The target is an HTH iclR-type domain-containing protein from Actinomycetota.

Target sequence: MAGPRMTLPTQLVLRTLMTDPTREYYGLEICAEAGLPSGTIHPILARLERVGWLRSRWEEVDPVREGRPRRRYYSIDPASVAPVRAALHRADRSATALAHLRPRLAGER

Starting minibinder: MTKKELLEEILSIIENSKEFKRLKKVNPEAEKNYKKDKKALKKLSYEELEDAKDQIPDTMEYLYKYVEEKEKQ

Predicted complex (target, then binder):
Amino acid sequence: MAGPRMTLPTQLVLRTLMTDPTREYYGLEICAEAGLPSGTIHPILARLERVGWLRSRWEEVDPVREGRPRRRYYSIDPASVAPVRAALHRADRSATALAHLRPRLAGER
Amino acid sequence: MTKKELLEEILSIIENSKEFKRLKKVNPEAEKNYKKDKKALKKLSYEELEDAKDQIPDTMEYLYKYVEEKEKQ
């Protein structure tokens, strides 16, 4: 199956989720771990869910009782773990071929 | 689209970008280094070239920030 475009933010999101591919993550947690703003993350999550690589569910709580909005949880579809890993590997090979167009900025490793 | 056509599209995007043109002005090694990247791109499979093309917008954004920092010096 053809995967989504492997932009750098998409790779960061997927690497975050692949830390433990059996776990559920909520949106703000993904933002914090990937180092990306919410406005960047949510379109990526929607796209990954649309292609079948992620699943999501809403938290089963009353927002009034909890004093916060319901969280949406995301997880890697178990059948997609291998395709996700392969896509990240290919993206790494492609990034190597562009290495001299991505010089380090001051303060980067 | 053929592998050759995809490669040519990728090279055209990079070579015509304002970010790469500005990089050449601030980095004397830019063309030499790009020749190395061109050789590496030529060795990629079609699928790997598609991934490389998808990374070009992020790569250009990175170059923009890099060049802006160098131009301040």
């Amino acid at each position: 199956m053809a995967g989504p475009r492997m932009t750098l933010p998409t790779q960061l999101v997927l690497r975050t989720l692949m830390t433990d591919p059996t776990r559920e993550y909520y949106g703000l947690e993904i933002c914090a771990e990937a180092g990306l703003p919410s406005g960047t993350i949510h379109p990526i999550l929607a796209r990954l869910e649309r292609v079948g690589w992620l699943r999501s569910r809403w938290e089963e709580v009353d927002p009034v009782r909890e004093g916060r909005p319901r969280r949406r949880y995301y997880s890697i579809d178990p059948a997609s773990v291998a395709p996700v890993r392969a896509a990240l590997h290919r993206a790494d090979r492609s990034a190597t071929a562009l290495a001299h167009l991505r010089p380090r900025l001051a303060g980067e490793r | 689209m053929t592998k050759k056509e995809l490669l040519e599209e990728i090279l055209s995007i990079i070579e015509n970008s304002k970010e790469f043109k500005r990089l050449k002005k601030v980095n004397p090694e830019a063309e030499k280094n790009y020749k190395k990247d061109k050789k590496a791109l030529k060795k990629l499979s079609y699928e790997e070239l598609e991934d490389a093309k998808d990374q070009i917008p992020d790569t250009m954004e990175y170059l923009y920030k890099y060049v802006e920092e160098k131009e301040k010096q």

All structures and outcomes here are computed, not measured, and the designs are judged at their predicted interfaces.

## Round 1: Ile14 and Phe20

The binder's Ile14 and Phe20 both rest against target Leu101. Do I14P and F20V bring a gain, a loss or no change in binding?

A predicted loss. The variant cannot be placed reliably on the target. Proline may disrupt the first helix and valine may leave a cavity, but their effects cannot be separated.

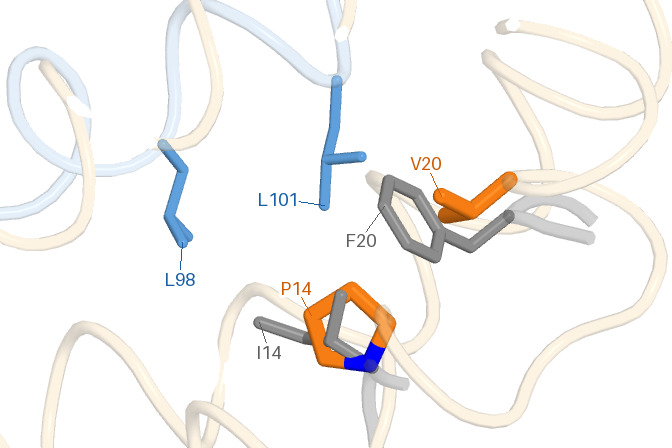
I14P and F20V near target Leu98 and Leu101, with old side chains gray, new ones orange and target residues blue. Here and below, any dashes link polar atoms that lie close in one sampled model; the description keeps to bonds found in a majority of the models.

## Round 2: Asp37 and Asp51

Binder Asp37 touches target Ala97, Leu98 and His100 and hydrogen-bonds to His100 and Leu101, while Asp51 forms a salt bridge with target Arg90. Do D37T and D51N make a weaker or stronger partner?

Stronger, the model suggests, and this becomes the running best. Thr37 keeps the Leu98 contact and the bond to Leu101's backbone, while Asn51 only grazes the target. An uncharged threonine may sit more comfortably among leucines.

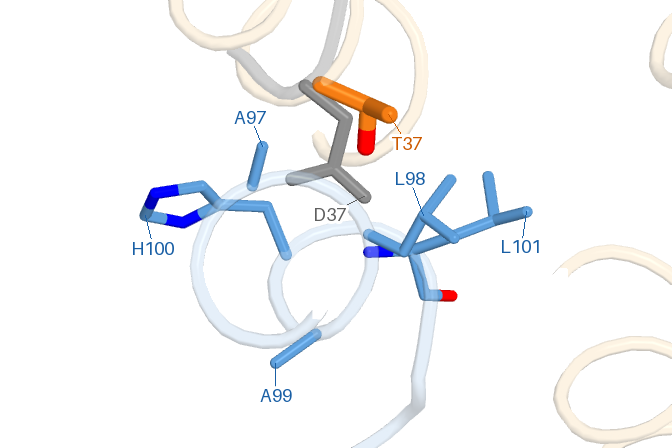
D37T beside target Ala97, Leu98, His100 and Leu101.

## Round 3: Asn51 and Ile56

Binder Asn51 brushes target Met6, Arg90, Ala91 and Ser94, and Ile56 brushes target Leu98. Is it true that N51D with I56V would boost affinity?

No, predicted affinity stays level, so neither is kept. Asp51 regains the Arg90 salt bridge and Val56 meets Leu98, but binder Glu47 loses contact with Arg90, perhaps offsetting any benefit.

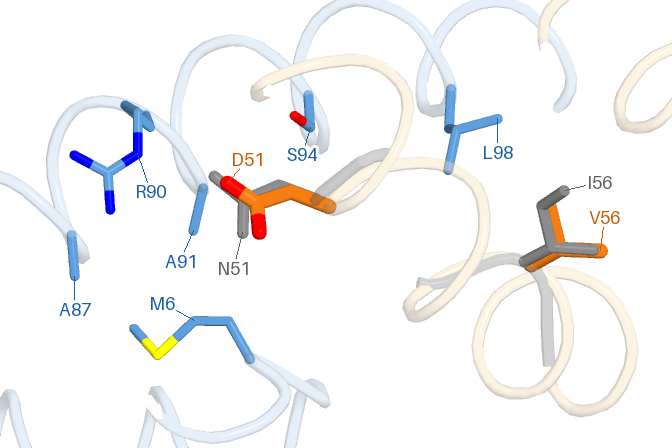
N51D and I56V near target Met6, Arg90, Ser94 and Leu98.

## Round 4: Tyr34 and Leu44

Binder Tyr34 lies against target Leu101, and Leu44, in a loop, against target Arg93. Tighter or looser binding after Y34F and L44I?

Neither, really, by prediction, and the running best stands. Phe34 still meets Leu101, while Ile44 only skims Arg93 and its neighbors. Both substitutions probably preserve enough shape and hydrophobicity.

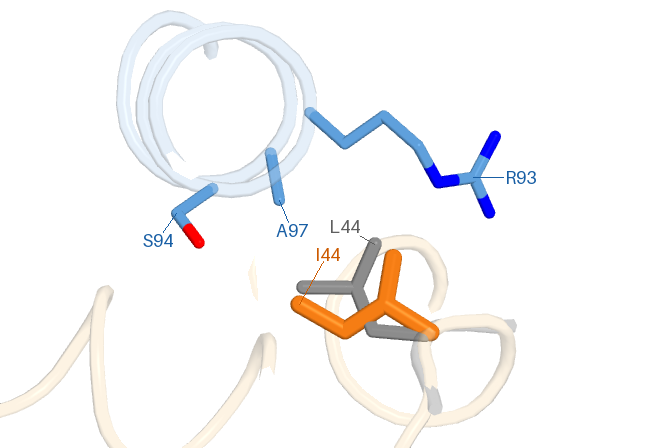
L44I beside target Arg93, Ser94 and Ala97.

## Round 5: Asn51 and Pro57

Binder Asn51 still touches the target lightly, and Pro57 has no lasting contact. Would you call N51D with P57G a gain, a loss or neutral?

Neutral in the model, so both are dropped. Asp51 now leans on target Met6 without a salt bridge, and Gly57 stays clear. A negative charge at 51 seems to offer little.

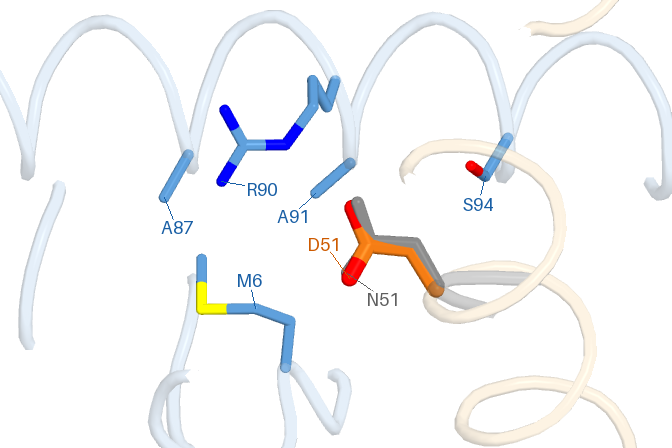
N51D among target Met6, Arg90, Ala91 and Ser94.

## Round 6: Glu48

Binder Glu48 lies along target Arg90 and Arg93, pairs with Arg93's charge, and hydrogen-bonds through its backbone to target Ser94. Is E48D a weaker or stronger partner?

Weaker, the prediction says, and it is set aside. Asp48 keeps the salt bridge and hydrogen bond but no longer nestles against either arginine. Being one carbon shorter apparently matters even when charge is preserved.

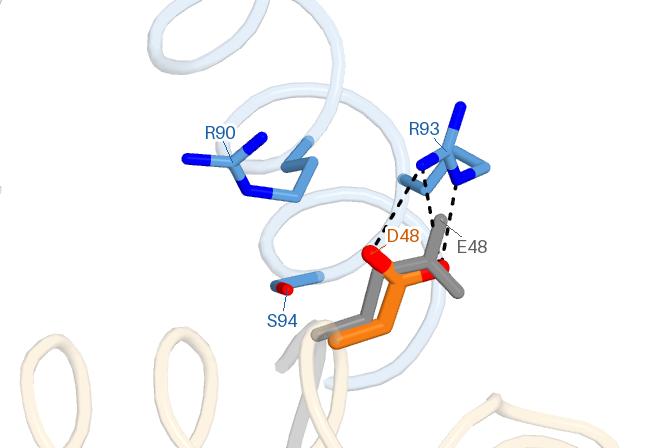
E48D beside target Arg90, Arg93 and Ser94.

## Round 7: Asp58 and Thr59

Binder Asp58 touches target Leu8 and hydrogen-bonds to its backbone, while Thr59 grazes target Leu98 and Leu101. True or false: would D58Y with T59D raise affinity?

True, predicted affinity rises, and both carry forward. Tyr58 rests on Leu8, and Asp59 contacts Leu98 and forms a salt bridge with target Arg102. The ring and the charge pair may together outweigh several contacts lost at Leu101.

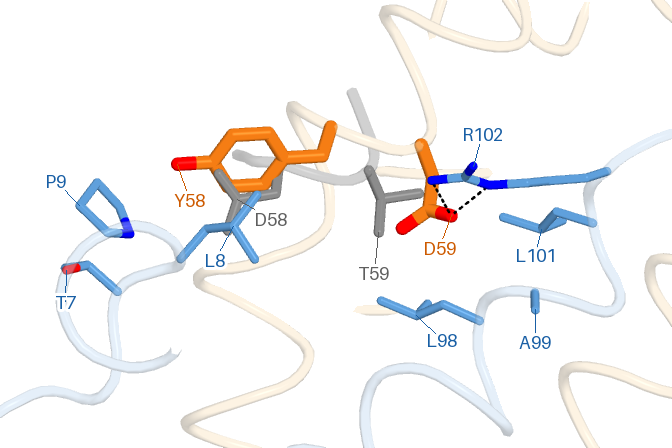
D58Y and T59D near target Leu8, Pro9, Leu98 and Arg102.

## Round 8: Gln55

Binder Gln55, in the fourth helix, sits against target Ala95. Does Q55N tighten or loosen binding?

It tightens predicted binding, giving a new running best. Asn55 hydrogen-bonds to the backbone of target Met6 and Leu8 and touches Thr7. Binder Asn51 also gains bonds to target Met6 and Ser94. The shorter amide seems well placed to meet this stretch of backbone.

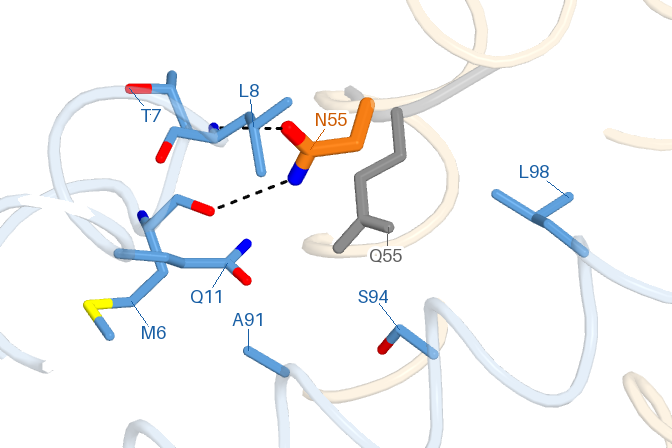
Q55N beside target Met6, Thr7 and Leu8.

## Round 9: Leu7 and Met60

Binder Leu7 makes no consistent target contact, and Met60 just reaches target Leu101. Gain, loss or neutral for L7I with M60I?

Neutral, as computed, and neither is retained. Neither isoleucine holds a contact, and binder Leu41 and Ile56 slip off the target. These conservative substitutions probably lie too far from the interface to matter much.

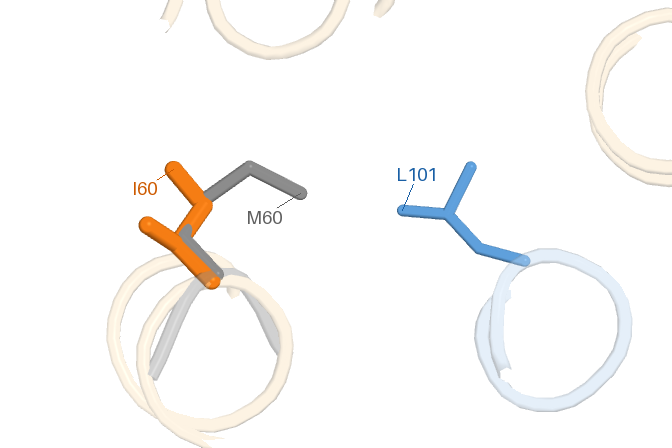
M60I near target Leu101.

## Round 10: Asp54 and Tyr62

Binder Asp54 forms a salt bridge with target Arg5. Tyr62 covers target Arg102 and Pro103 and bonds to Pro103's backbone. Do D54K and Y62Q weaken or strengthen the partnership?

They weaken it greatly in the prediction and are discarded. The binder shifts, Lys54 brings a positive charge near Arg5, and Gln62 lands on target Leu8. Repulsion and the missing ring could both contribute.

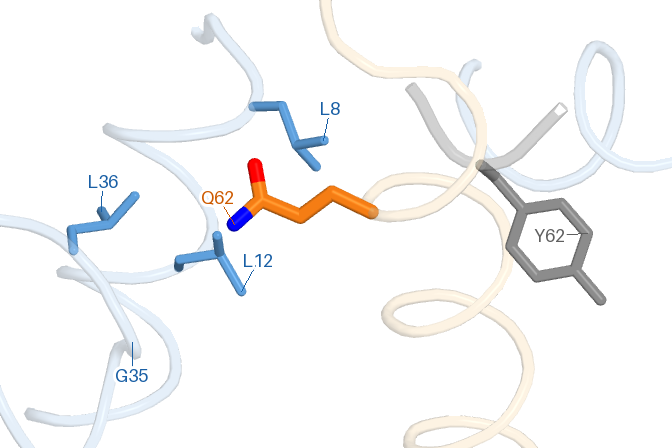
Y62Q with target Leu8, Leu12, Gly35 and Leu36, the earlier binder overlaid on the variant's pose.

## Round 11: Glu8 and Asn51

Binder Glu8 has no stable target contact. Asn51 touches target Ala91 and hydrogen-bonds to Met6 and Ser94. Is it true that E8K with N51I would increase affinity?

Yes, computed affinity goes up, and both join the running best. Ile51 fits among target Met6, Arg90, Ala91 and Ser94, while Lys8 stays out of contact. Hydrophobic packing at 51 is the likelier cause, though it is not tested alone.

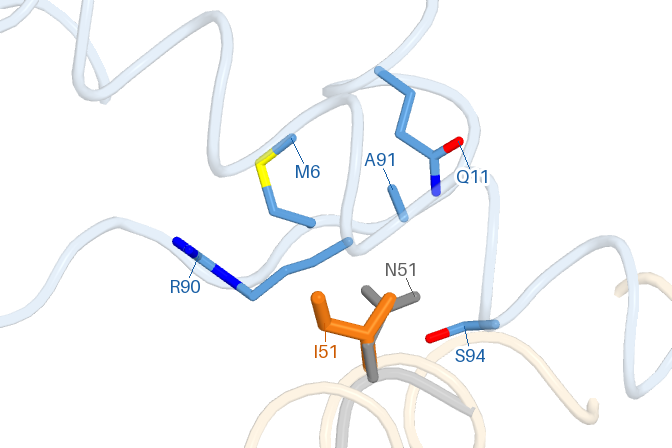
N51I among target Met6, Arg90, Ala91 and Ser94.

## Round 12: Tyr58

Binder Tyr58 now spans target Leu8 and Pro9. Tighter or looser after Y58K?

Looser, the model says, so tyrosine stays. Lys58 keeps Leu8 but loses Pro9, and binder Asn55 trades its hold on target Met6, Thr7 and Leu8 for a bond to Gln11. A broad ring probably covers this nonpolar patch better and steadies its neighbor.

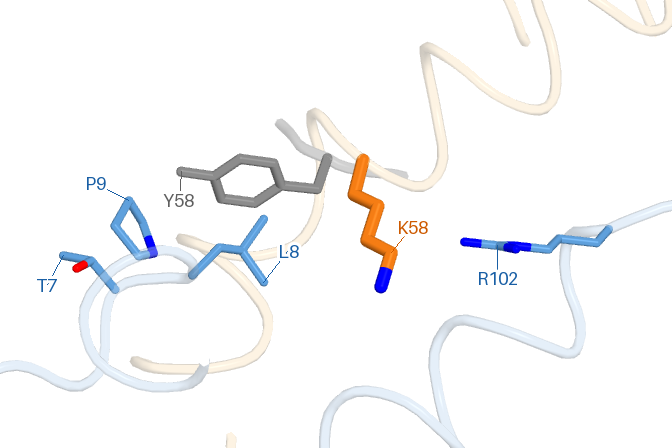
Y58K beside target Thr7, Leu8 and Pro9.

## Round 13: Ala40 and Glu48

Binder Ala40 touches target Ala97, and Glu48 still engages target Arg90, Arg93 and Ser94. Are A40S and E48Y a gain, a loss or neutral?

A large predicted loss, and both are dropped. Ser40 adds a hydrogen bond to target His100. Tyr48 lies along both arginines but cannot form the salt bridge. Packing without charge seems insufficient, though the serine may share responsibility.

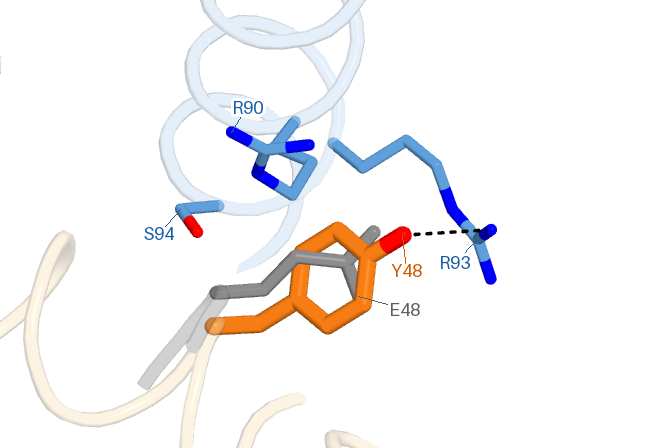
E48Y beside target Arg90, Arg93 and Ser94.

## Round 14: Thr37 and Tyr58

Binder Thr37 touches target Leu101 and bonds to its backbone, while Tyr58 covers target Leu8 and Pro9. Do T37D and Y58D make a weaker or stronger partner?

Much weaker by prediction, so the running best holds. Asp37 bonds to target His100 again, and Asp58 leaves the nonpolar patch, bonding through its backbone to target Arg102. Binder Ala52, Ile56 and Asp59 all lose target Leu98. The new hydrogen bonds apparently cannot replace that packing.

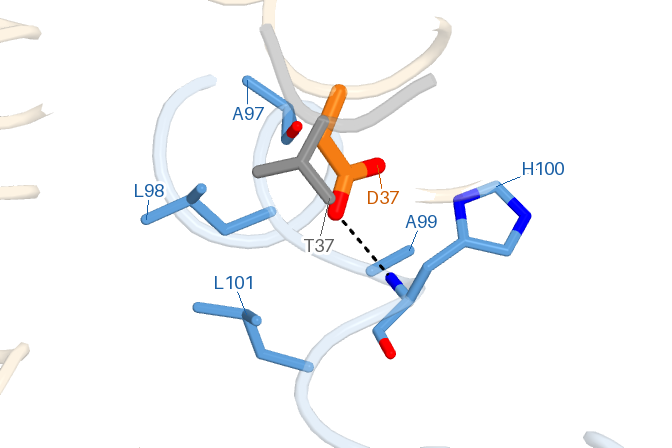
T37D beside target Ala97, Leu98, His100 and Leu101.

## Round 15: Asn33 and Glu48

Binder Asn33 skims target His100, Leu101 and Arg102, and Glu48 pairs with target Arg93. True or false: would N33R with E48R improve affinity?

False, predicted affinity falls sharply, and neither is kept. Arg33 gains bonds to the backbone of His100 and Arg102, but Arg48 puts a like charge beside Arg93. That repulsion plausibly dominates.

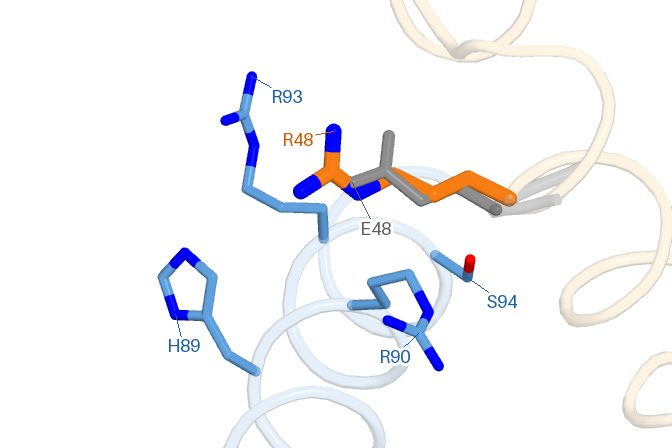
E48R near target His89, Arg90, Arg93 and Ser94.

## Round 16: Asn27 and Glu48

Binder Asn27, in a loop, grazes target Pro103, while Glu48 lies along target Arg90 and Arg93. Tighter or looser after N27R and E48A?

Far looser, as modelled, and both are rejected. No reliable bound arrangement emerges, so contacts cannot explain the result. Alanine lacks glutamate's reach and charge, but Arg27 may contribute too.

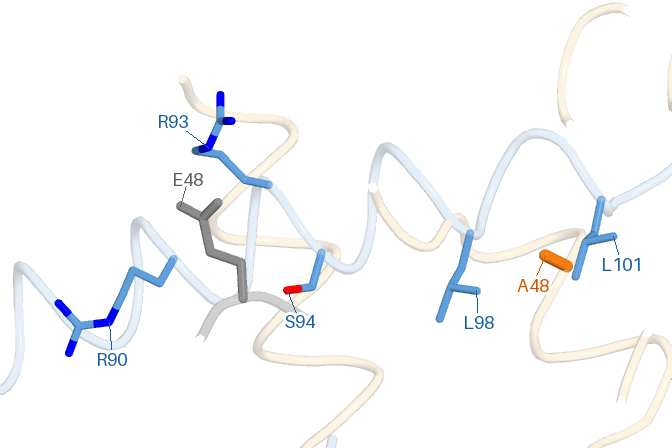
E48A overlaid on the earlier design's pose, near target Arg90, Arg93 and Ser94.

## What the target wants

The best design comes from round 11 and carries E8K, D37T, D51I, Q55N, D58Y and T59D. Its interface is confidently predicted, and its computed binding is far better than the starting design's.

Final minibinder: MTKKELLKEILSIIENSKEFKRLKKVNPEAEKNYKKTKKALKKLSYEELEIAKDNIPYDMEYLYKYVEEKEKQ

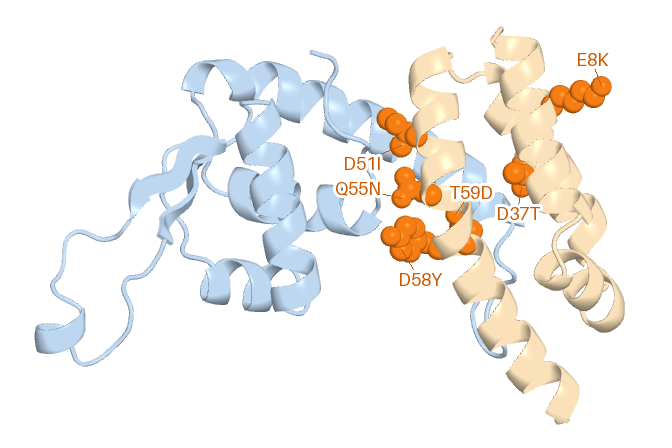
The final complex, with the target pale blue, the binder pale orange and side chains that differ from the start as orange spheres.

The predictions favor an interface carried mainly by the binder's fourth helix, with acidic side chains facing the target's arginines: Glu47 at Arg90, Glu48 at Arg93, Asp54 at Arg5 and Asp59 at Arg102. Position 48 appears to need both glutamate's length and its charge.

Around these pairs, they favor hydrophobic Ile51 near target Met6 and Ala91, the short amide of Asn55 against the target backbone, and aromatic Tyr58 over target Leu8 and Pro9. They also favor keeping Tyr62 on target Pro103, and uncharged Thr37 and nonpolar Ile14 at target Leu101, though the evidence there comes from paired substitutions.

Predicted binding suffers in designs that place positive charges at 48 or 54, remove the rings at 58 or 62, or put proline in the first helix.